Side-chain replacements in an antibody Fv directed at a bacterial kinase

The starting design was an antibody Fv set against strands and neighbouring loops of a serine/threonine protein kinase from Cystobacterineae, possibly a single domain of it. All structures and binding effects described here were computed, and none was measured.

Target sequence: MFVGESAWVVLDANQTSTSPVTLYEGNIESILEEDLGLLEAPARLYGRVWTSGPQAIIRYYSAQPMNGGDQVPICAVARLGLGQLRKRPESKPGTAIVDSPHAGVYIVNEFR

Starting design: VH: QVQLQQSGAELVKPGASVKLSCTPSGFTSTNIIIQWVKQRPEQGLEWIGRIQTRSGATKYDPKFQGKATITADTSSNTAYLQLSSLTSEDTAVYYCASYDDEEDLLGALEYWGQGTTVTVSS VL: DIEMTQSPSSLGVSVGEKVTMSCKSSQNAYNPMNEKNNLAWYQQKPGQSPKLLIYWASTRYSGVPDRFTGTGSGTDFTLTISSVKAEDLAVYYCQQEYRKILTFGAGTKLELK

Computed backbone of the complex, before any changes:
Amino acid sequence: MFVGESAWVVLDANQTSTSPVTLYEGNIESILEEDLGLLEAPARLYGRVWTSGPQAIIRYYSAQPMNGGDQVPICAVARLGLGQLRKRPESKPGTAIVDSPHAGVYIVNEFR
Amino acid sequence: QVQLQQSGAELVKPGASVKLSCTPSGFTSTNIIIQWVKQRPEQGLEWIGRIQTRSGATKYDPKFQGKATITADTSSNTAYLQLSSLTSEDTAVYYCASYDDEEDLLGALEYWGQGTTVTVSS
Amino acid sequence: DIEMTQSPSSLGVSVGEKVTMSCKSSQNAYNPMNEKNNLAWYQQKPGQSPKLLIYWASTRYSGVPDRFTGTGSGTDFTLTISSVKAEDLAVYYCQQEYRKILTFGAGTKLELK
């Protein structure tokens, strides 16, 4: 996978059509809505949510391919537009309420 | 300056195959996406598909699955369109098109090749 | 499958007239990745490759005269030429991008009377 590859994603496999979506600190499974490079939709992306900042951060570390193969390592982040995920101000500690169940996922070299 | 140079005109017989090429130059982005568009004589534009040249990832319009195969050479970023089992309905101008955006977010075709005329006749 | 409908299919006008043409899609063109409506307009003159006029529904491409205006959102879009010039004789196509798939409308042919 190459830096700059991107795709539509449903942020939380358990909240696919709700708006707003509440994200919880910890592990998350997102679903591809289009192919991410050679990784075909609806592949599942495994990541972690951080909610402590003014925006929510999701970093993805592996994916489950649709072909039934082994999980593959990835290095990707969620974005809305060119930024991180905007939190609603009513978000409680350990949570992030975001406006949309959809976002972009982007391949990166490293998380920081 | 950005350019997309296409291969020359083709005159082919029904049932044959043809392979067209499109070579990009002058892009600042390293993420080069080449898209292919068909235009039959005095008809509209039909999107065939696209390729991300560095990964080989493709997408096609379902109408062209089985007809068109899009490939690329990663060293030159040259994209190819192969058309198989040619019929008179494949007689058209074939354009390659792209835009120069590392994030692939423009959603439009900024640069167009000159077009390659394919004529299928007995 | 996404269906794009352009209307009218052809249009006769005189120099200096205002022209409006419509593009409608079966699929909302909004893209959360760039927060834009990924709808473009092209001009194609006889014997030439298409030229990009408008992208993101309403943004003029570099070098495009300000008499060309794109408006609309979601599924309904309009291209307006405020004062037609003789060089505007062409076919105009709309095009949507949805999850990397492109769909073109059938075109509106602009003819001078």
């Amino acid at each position: 996978m190459f830096v700059g590859e991107s795709a539509w994603v449903v942020l939380d496999a358990n909240q696919t059509s709700t708006s707003p979506v509440t994200l919880y600190e910890g592990n998350i499974e997102s679903i591809l809505e289009e192919d991410l490079g050679l990784l075909e939709a609806p592949a599942r992306l495994y990541g972690r949510v951080w909610t402590s900042g003014p925006q929510a951060i999701i970093r993805y570390y592996s994916a489950q391919p649709m072909n039934g193969g082994d999980q593959v390592p990835i290095c990707a982040v969620a974005r809305l537009g060119l930024g991180q995920l905007r939190k609603r101000p009513e978000s409680k500690p350990g949570t992030a309420i975001v406006d949309s169940p959809h976002a972009g996922v982007y391949i990166v070299n490293e998380f920081r | 300056q950005v350019q997309l140079q296409q291969s020359g005109a083709e005159l082919v017989k029904p049932g044959a195959s043809v392979k067209l090429s499109c070579t990009p130059s002058g892009f600042t982005s390293t993420n080069i996406i080449i898209q292919w568009v068909k235009q039959r004589p005095e008809q509209g534009l039909e999107w065939i598909g696209r390729i991300q040249t560095r990964s080989g990832a493709t997408k096609y319009d379902p109408k062209f699955q089985g007809k068109a195969t899009i490939t690329a050479d990663t060293s030159s970023n040259t994209a190819y369109l192969q058309l198989s089992s040619l019929t008179s309905e494949d007689t058209a101008v074939y354009y390659c098109a792209s835009y120069d955006d590392e994030e692939d977010l423009l959603g439009a075709l900024e640069y167009w090749g000159q077009g390659t005329t394919v004529t299928v006749s007995s | 499958d996404i269906e794009m409908t352009q209307s009218p299919s052809s249009l006769g006008v005189s120099v200096g007239e205002k022209v409006t043409m419509s593009c409608k899609s079966s699929q909302n063109a909004y893209n959360p990745m760039n927060e834009k409506n990924n709808l473009a307009w092209y001009q194609q003159k006889p014997g030439q490759s298409p030229k990009l006029l408008i992208y993101w529904a309403s943004t003029r491409y570099s070098g495009v005269p300000d008499r060309f205006t794109g408006t609309g959102s979601g599924t309904d879009f309009t291209l307006t030429i405020s004062s037609v010039k003789a060089e505007d004789l062409a076919v105009y196509y709309c095009q949507q991008e949805y999850r990397k798939i492109l769909t073109f409308g059938a075109g509106t042919k602009l003819e001078l009377k």

Numbering runs sequentially along each chain, and binder residues are marked heavy or light. In CDR-L1, light Met33 lay against target Ser6, Ala7, Trp8, Gly104 and Tyr106, while light Asn31 and Pro32 also met Trp8. In CDR-L3, light Arg99 and Lys100 formed salt bridges with target Glu33 and Glu34, respectively. CDR-H2 covered the target's N-terminal segment, and heavy Glu103 in CDR-H3 paired with target Arg79. Each mutant was compared with the reference, the best design up to that point.

The mutant heavy R54G + heavy Y99T + light M33A + light R99Q was predicted to weaken binding greatly. No reliable complex emerged. Heavy Arg54 had contacted target Phe2 and Val3, whereas heavy Tyr99 had no steady partner. Shortening light Met33 and neutralising light Arg99 both removed chemistry used around target Trp8, but no single replacement could be blamed.

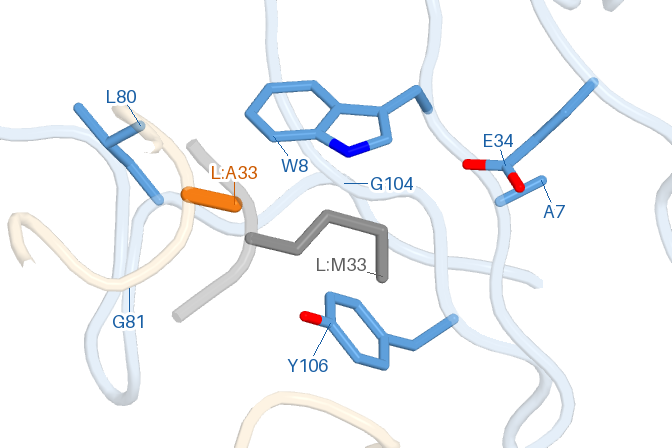
Light M33A near target Ala7, Trp8 and Tyr106, with the old side chain gray, the new one orange and target residues blue. In every panel, a dashed line is a polar contact in that particular model; some don't hold up in repeat predictions, and the text doesn't count them.

Heavy Q52N + light R99K was expected to enhance affinity and became the reference. Heavy Gln52 had simply rested against target Glu5, whereas the shorter asparagine hydrogen-bonded to it. Light Lys99 lost the arginine's salt bridge to target Glu33 but stayed against Trp8 and Glu34, and heavy Lys59 gained a bridge to target Glu34. Better polar pairing may explain the gain, though the two replacements were not separated.

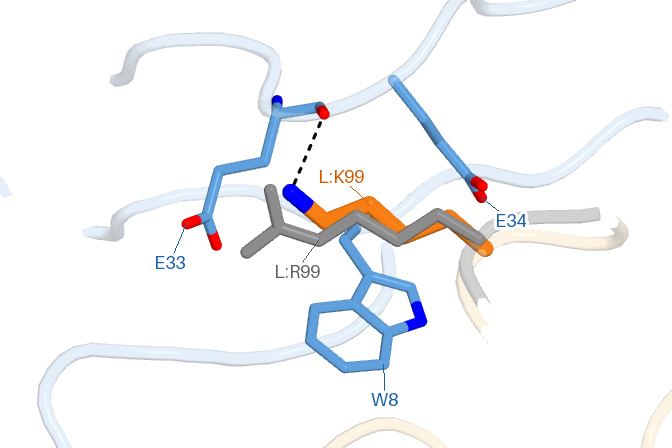
Light R99K beside target Trp8, Glu33 and Glu34.

Heavy L105F, in CDR-H3, left predicted affinity about the same and was not kept. Leucine had only grazed target Gly81 and Tyr106, and phenylalanine settled against both and against Leu82. Light Lys100, however, lost a hydrogen bond to target Ser6, perhaps offsetting the added packing.

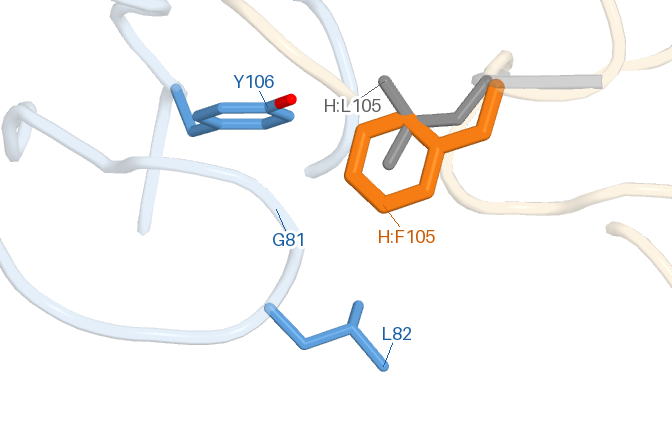
Heavy L105F with target Gly81, Leu82 and Tyr106.

With heavy N31L + heavy E103L + light N31V + light M33S, predicted affinity fell sharply, and the Fv could not be placed with confidence. The two heavy residues had been marginal contacts in the reference, so the light replacements were the likelier cause. Valine could not reproduce a side-chain hydrogen bond from light Asn31 to target Trp8, and serine offered little of the nonpolar surface of light Met33.

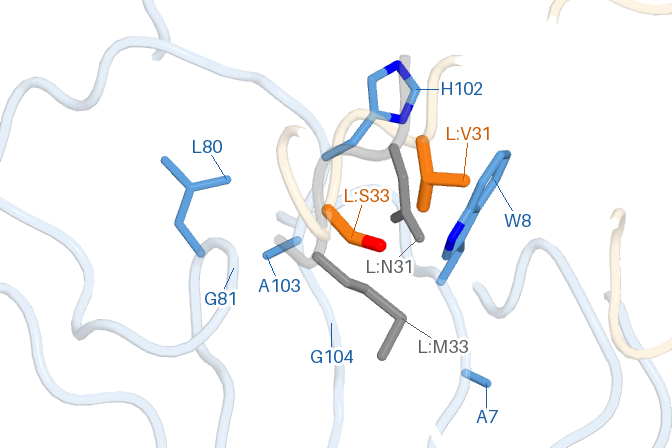
Light M33S and light N31V near target Trp8, His102 and Gly104.

Heavy T28S + heavy L105F + light M33A + light K99Q came out far behind in the prediction, without a dependable binding geometry. Heavy Thr28 had made no lasting contact, and heavy L105F had been harmless alone. Suspicion therefore fell on light positions 33 and 99, whose long side chains had both met target Trp8.

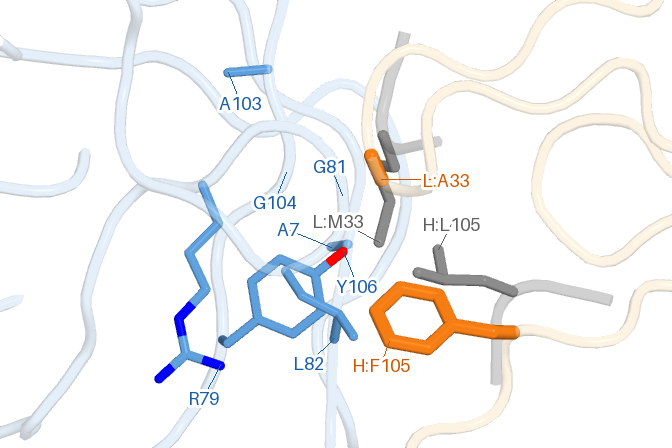
Light M33A and heavy L105F near target Ala7, Gly81, Leu82 and Tyr106.

Heavy E103Y was predicted to strengthen binding and was carried forward. In the reference, the glutamate had only brushed target Ser6, Leu82 and Tyr106. Tyrosine packed against target Arg79, Leu82 and Tyr106, and its backbone hydrogen-bonded to Tyr106. A broad ring probably suited this partly nonpolar patch better than a carboxylate, which is costly to strip of water.

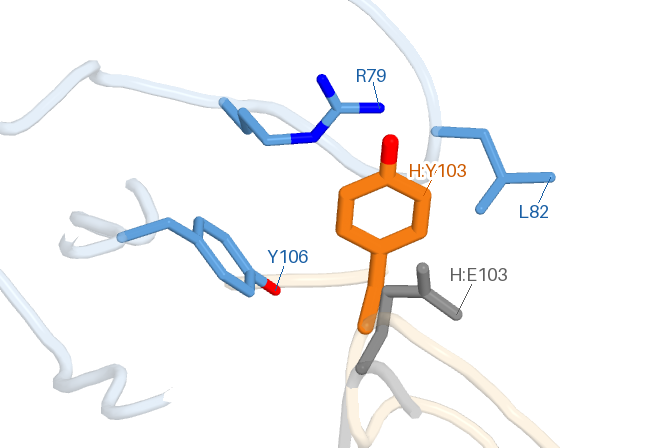
Heavy E103Y against target Arg79, Leu82 and Tyr106.

Heavy S29Y + light N34Y was predicted to be harmless but no better, and the reference stood. Heavy position 29 remained without a steady contact, and light Tyr34 skimmed target Leu80, Gly81 and Tyr106, where asparagine had skimmed Gly81. Heavy Tyr103 traded target Arg79 and Leu82 for Gly4, Glu5 and the Ile107 backbone, apparently an even exchange.

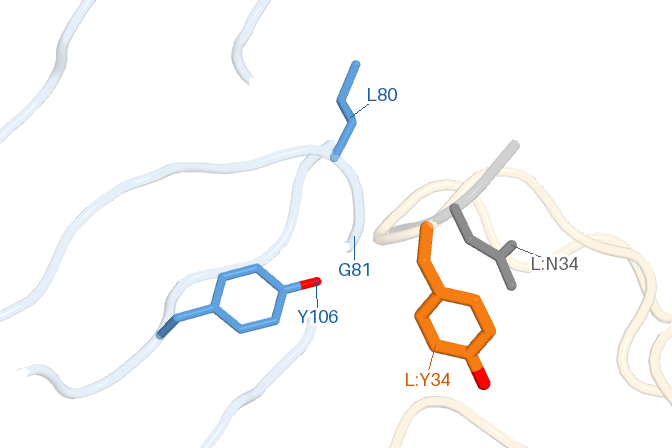
Light N34Y near target Leu80, Gly81 and Tyr106.

Heavy R54G + heavy Y103E + light M33R + light K99R was expected to reduce affinity and was set aside. Salt bridges formed from heavy Glu103 to target Arg79, light Arg33 to target Glu34, and light Arg99 to target Glu33. Yet the tyrosine's packing was gone, light position 33 no longer packed against target Trp8, Gly104 or Tyr106, and heavy Gly54 gave up target Val3. The new ion pairs seemingly could not repay the lost packing.

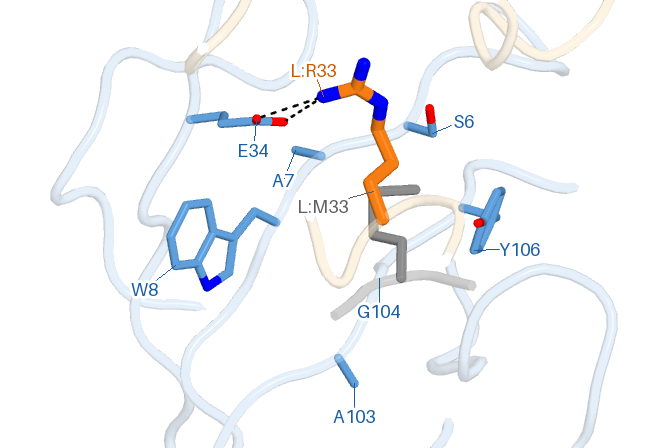
Light M33R among target Ser6, Ala7, Trp8, Glu34 and Tyr106.

Predicted affinity fell steeply for heavy R54A + heavy S55N + heavy Y103Q + heavy L105F. Heavy Asn55 preserved the serine's hydrogen bond to target Glu5, and heavy Phe105 met target Ser6 and Tyr106 in place of Gly81. Heavy Ala54, however, lost target Val3, and heavy Gln103 hardly reached target Arg79 and Tyr106. Removal of the ring, whose introduction had helped, was a plausible contributor.

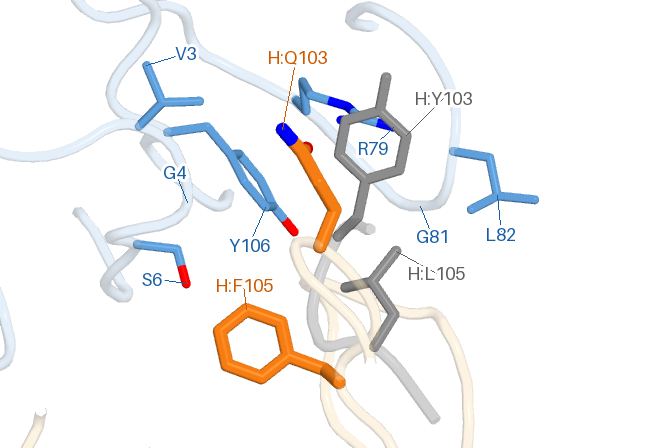
Heavy Y103Q and heavy L105F near target Ser6, Arg79, Leu82 and Tyr106.

Heavy N31F + heavy L105D + light Y98I + light K99Y was predicted to be very harmful and gave no credible complex. Heavy Asn31 and Leu105 had rested on target Gly4 and Gly81, respectively, and both light residues on target Trp8. The mutant put a charge at a nonpolar contact and took one away beside the target's acidic loop, and either could have mattered.

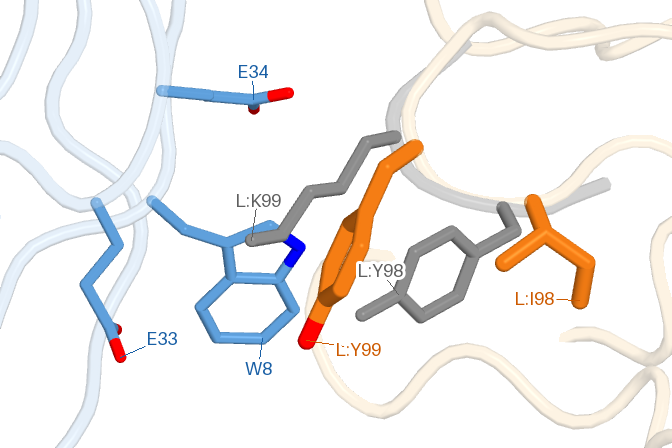
Light K99Y and light Y98I beside target Trp8, Glu33 and Glu34.

Light N34Y alone came out far behind in the prediction. Like asparagine, the tyrosine made only glancing contact with target Gly81. Elsewhere, heavy Asn52 and Ser55 lost contacts with target Glu5, and heavy Tyr103 left target Arg79. The local contacts did not explain so large a loss, particularly as the same replacement had been tolerated alongside heavy S29Y.

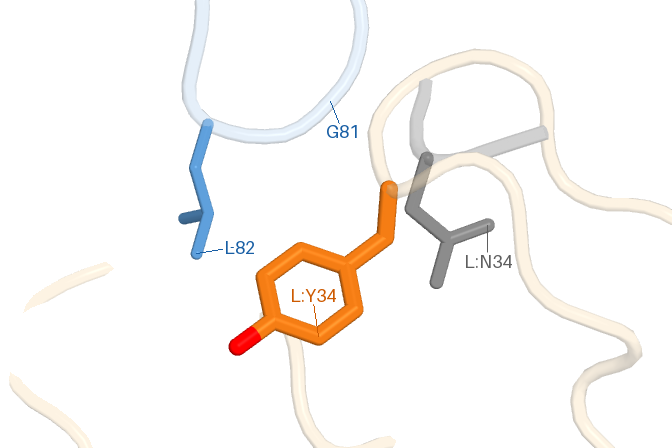
Light N34Y near target Gly81 and Leu82.

Light K99Q on its own was expected to reduce affinity severely, and the binding mode became uncertain. Lysine had lain against target Trp8 and Glu34 and hydrogen-bonded to the Glu33 backbone. Glutamine is polar but shorter and neutral, which suggested that this acidic site needed a long cationic side chain. This replacement might alone have accounted for the earlier losses that included it.

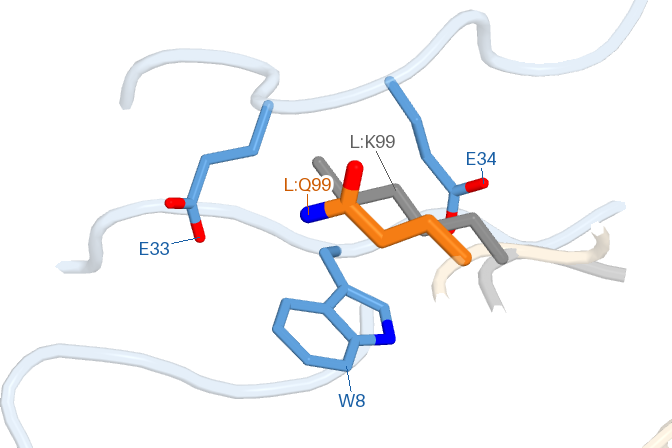
Light K99Q beside target Trp8, Glu33 and Glu34.

Light Y30F + light K99Y was predicted to weaken binding markedly, with no trustworthy placement. Light Tyr30 had been at the fringe of target Trp8 and lost only a hydroxyl. The likelier cause was light position 99, where an aromatic ring appeared no better than an amide as a substitute for the positive charge.

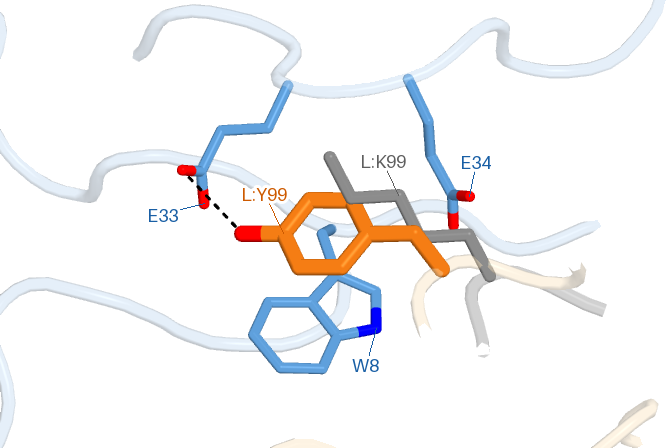
Light K99Y with target Trp8, Glu33 and Glu34.

For light N37D, predicted affinity was essentially unchanged, and the reference remained. Neither side chain at this CDR-L1 position engaged the target steadily, which probably explained the tolerance of an added charge.

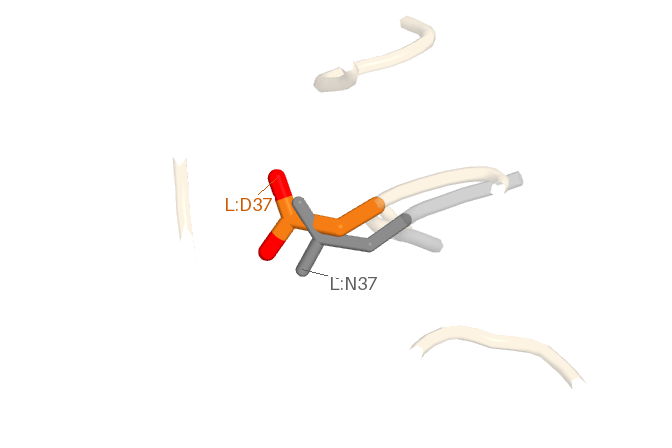
Light N37D, with no target residue close enough to be drawn.

Heavy N52G + heavy Y103F + heavy L105P + light E35Y was predicted to be strongly harmful and left the complex poorly defined. It removed the amide of heavy Asn52, which had bonded to target Glu5, and the charge of light Glu35, which had paired with target Arg86. Proline may also have distorted CDR-H3, so the loss of the hydroxyl from heavy Tyr103 could not be judged separately.

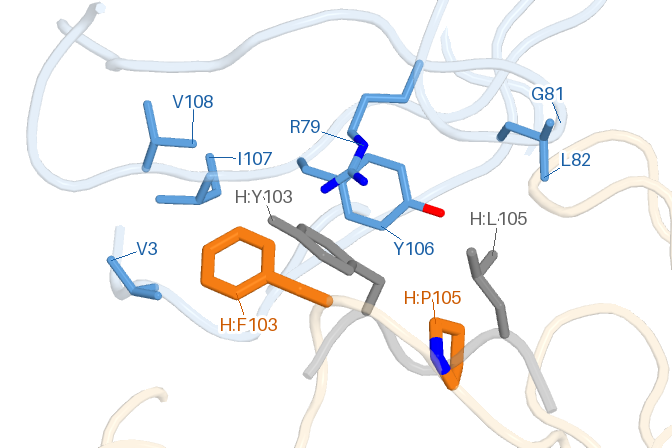
Heavy Y103F and heavy L105P near target Arg79, Gly81, Leu82 and Tyr106.

Heavy D104N + heavy A108G + light N34Y + light N37D came out ahead in the prediction and became the reference. Light Tyr34 now sat firmly against target Gly81, but the other three positions had no steady contact, although heavy Asp104 had grazed target Ser6. Heavy Ala57, Lys59 and Glu102 gained target Leu38, Asp35 and Gly4, respectively, while some other heavy-chain contacts lapsed. Since neither light replacement had helped alone, an adjustment of CDR-H3 may have contributed, but the contacts did not settle this.

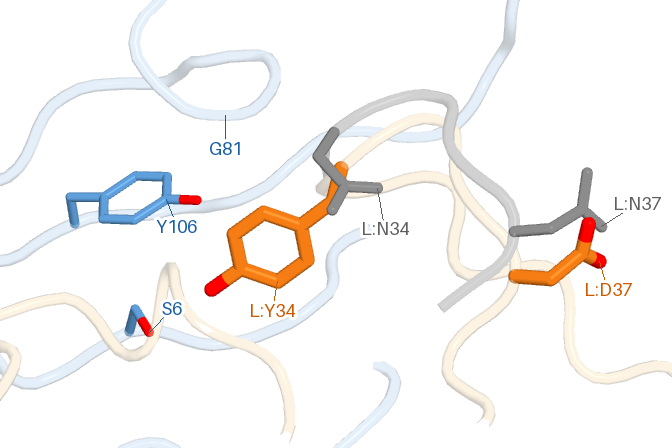
Light N34Y and light N37D, with target Ser6, Gly81 and Tyr106.

This mutant was the best overall, with a confidently modelled interface and far higher predicted affinity than the start. It carried heavy Q52N + E103Y + D104N + A108G and light N34Y + N37D + R99K.

Final design: VH: QVQLQQSGAELVKPGASVKLSCTPSGFTSTNIIIQWVKQRPEQGLEWIGRINTRSGATKYDPKFQGKATITADTSSNTAYLQLSSLTSEDTAVYYCASYDDEYNLLGGLEYWGQGTTVTVSS VL: DIEMTQSPSSLGVSVGEKVTMSCKSSQNAYNPMYEKDNLAWYQQKPGQSPKLLIYWASTRYSGVPDRFTGTGSGTDFTLTISSVKAEDLAVYYCQQEYKKILTFGAGTKLELK

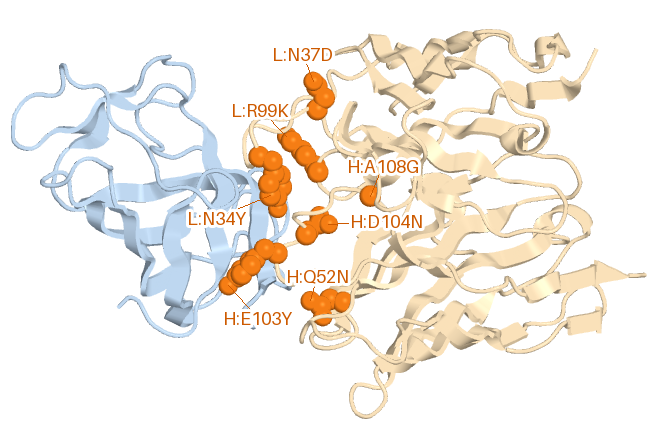
The whole final complex, with the target pale blue, the binder pale orange and side chains that differ from the start as orange spheres.

The predictions favored a binder that surrounded target Trp8 with light Pro32, Met33, Tyr98 and Lys99. Light position 99 needed a long cation beside target Glu33 and Glu34, supported by light Lys100 and heavy Lys59 along the same acidic loop. Light position 33 appeared to prefer a flexible nonpolar side chain reaching target Trp8 and Tyr106, although it was never varied alone. Heavy position 103 did best with tyrosine against target Tyr106, while CDR-H2 covered target Phe2, Gly37 and Leu38. The changes to avoid were neutralising light position 99, shrinking or charging light Met33, and trading the ring of heavy Tyr103 for a salt bridge. Extra bulk at the rim, at heavy position 105 or light position 34, brought no predicted benefit by itself.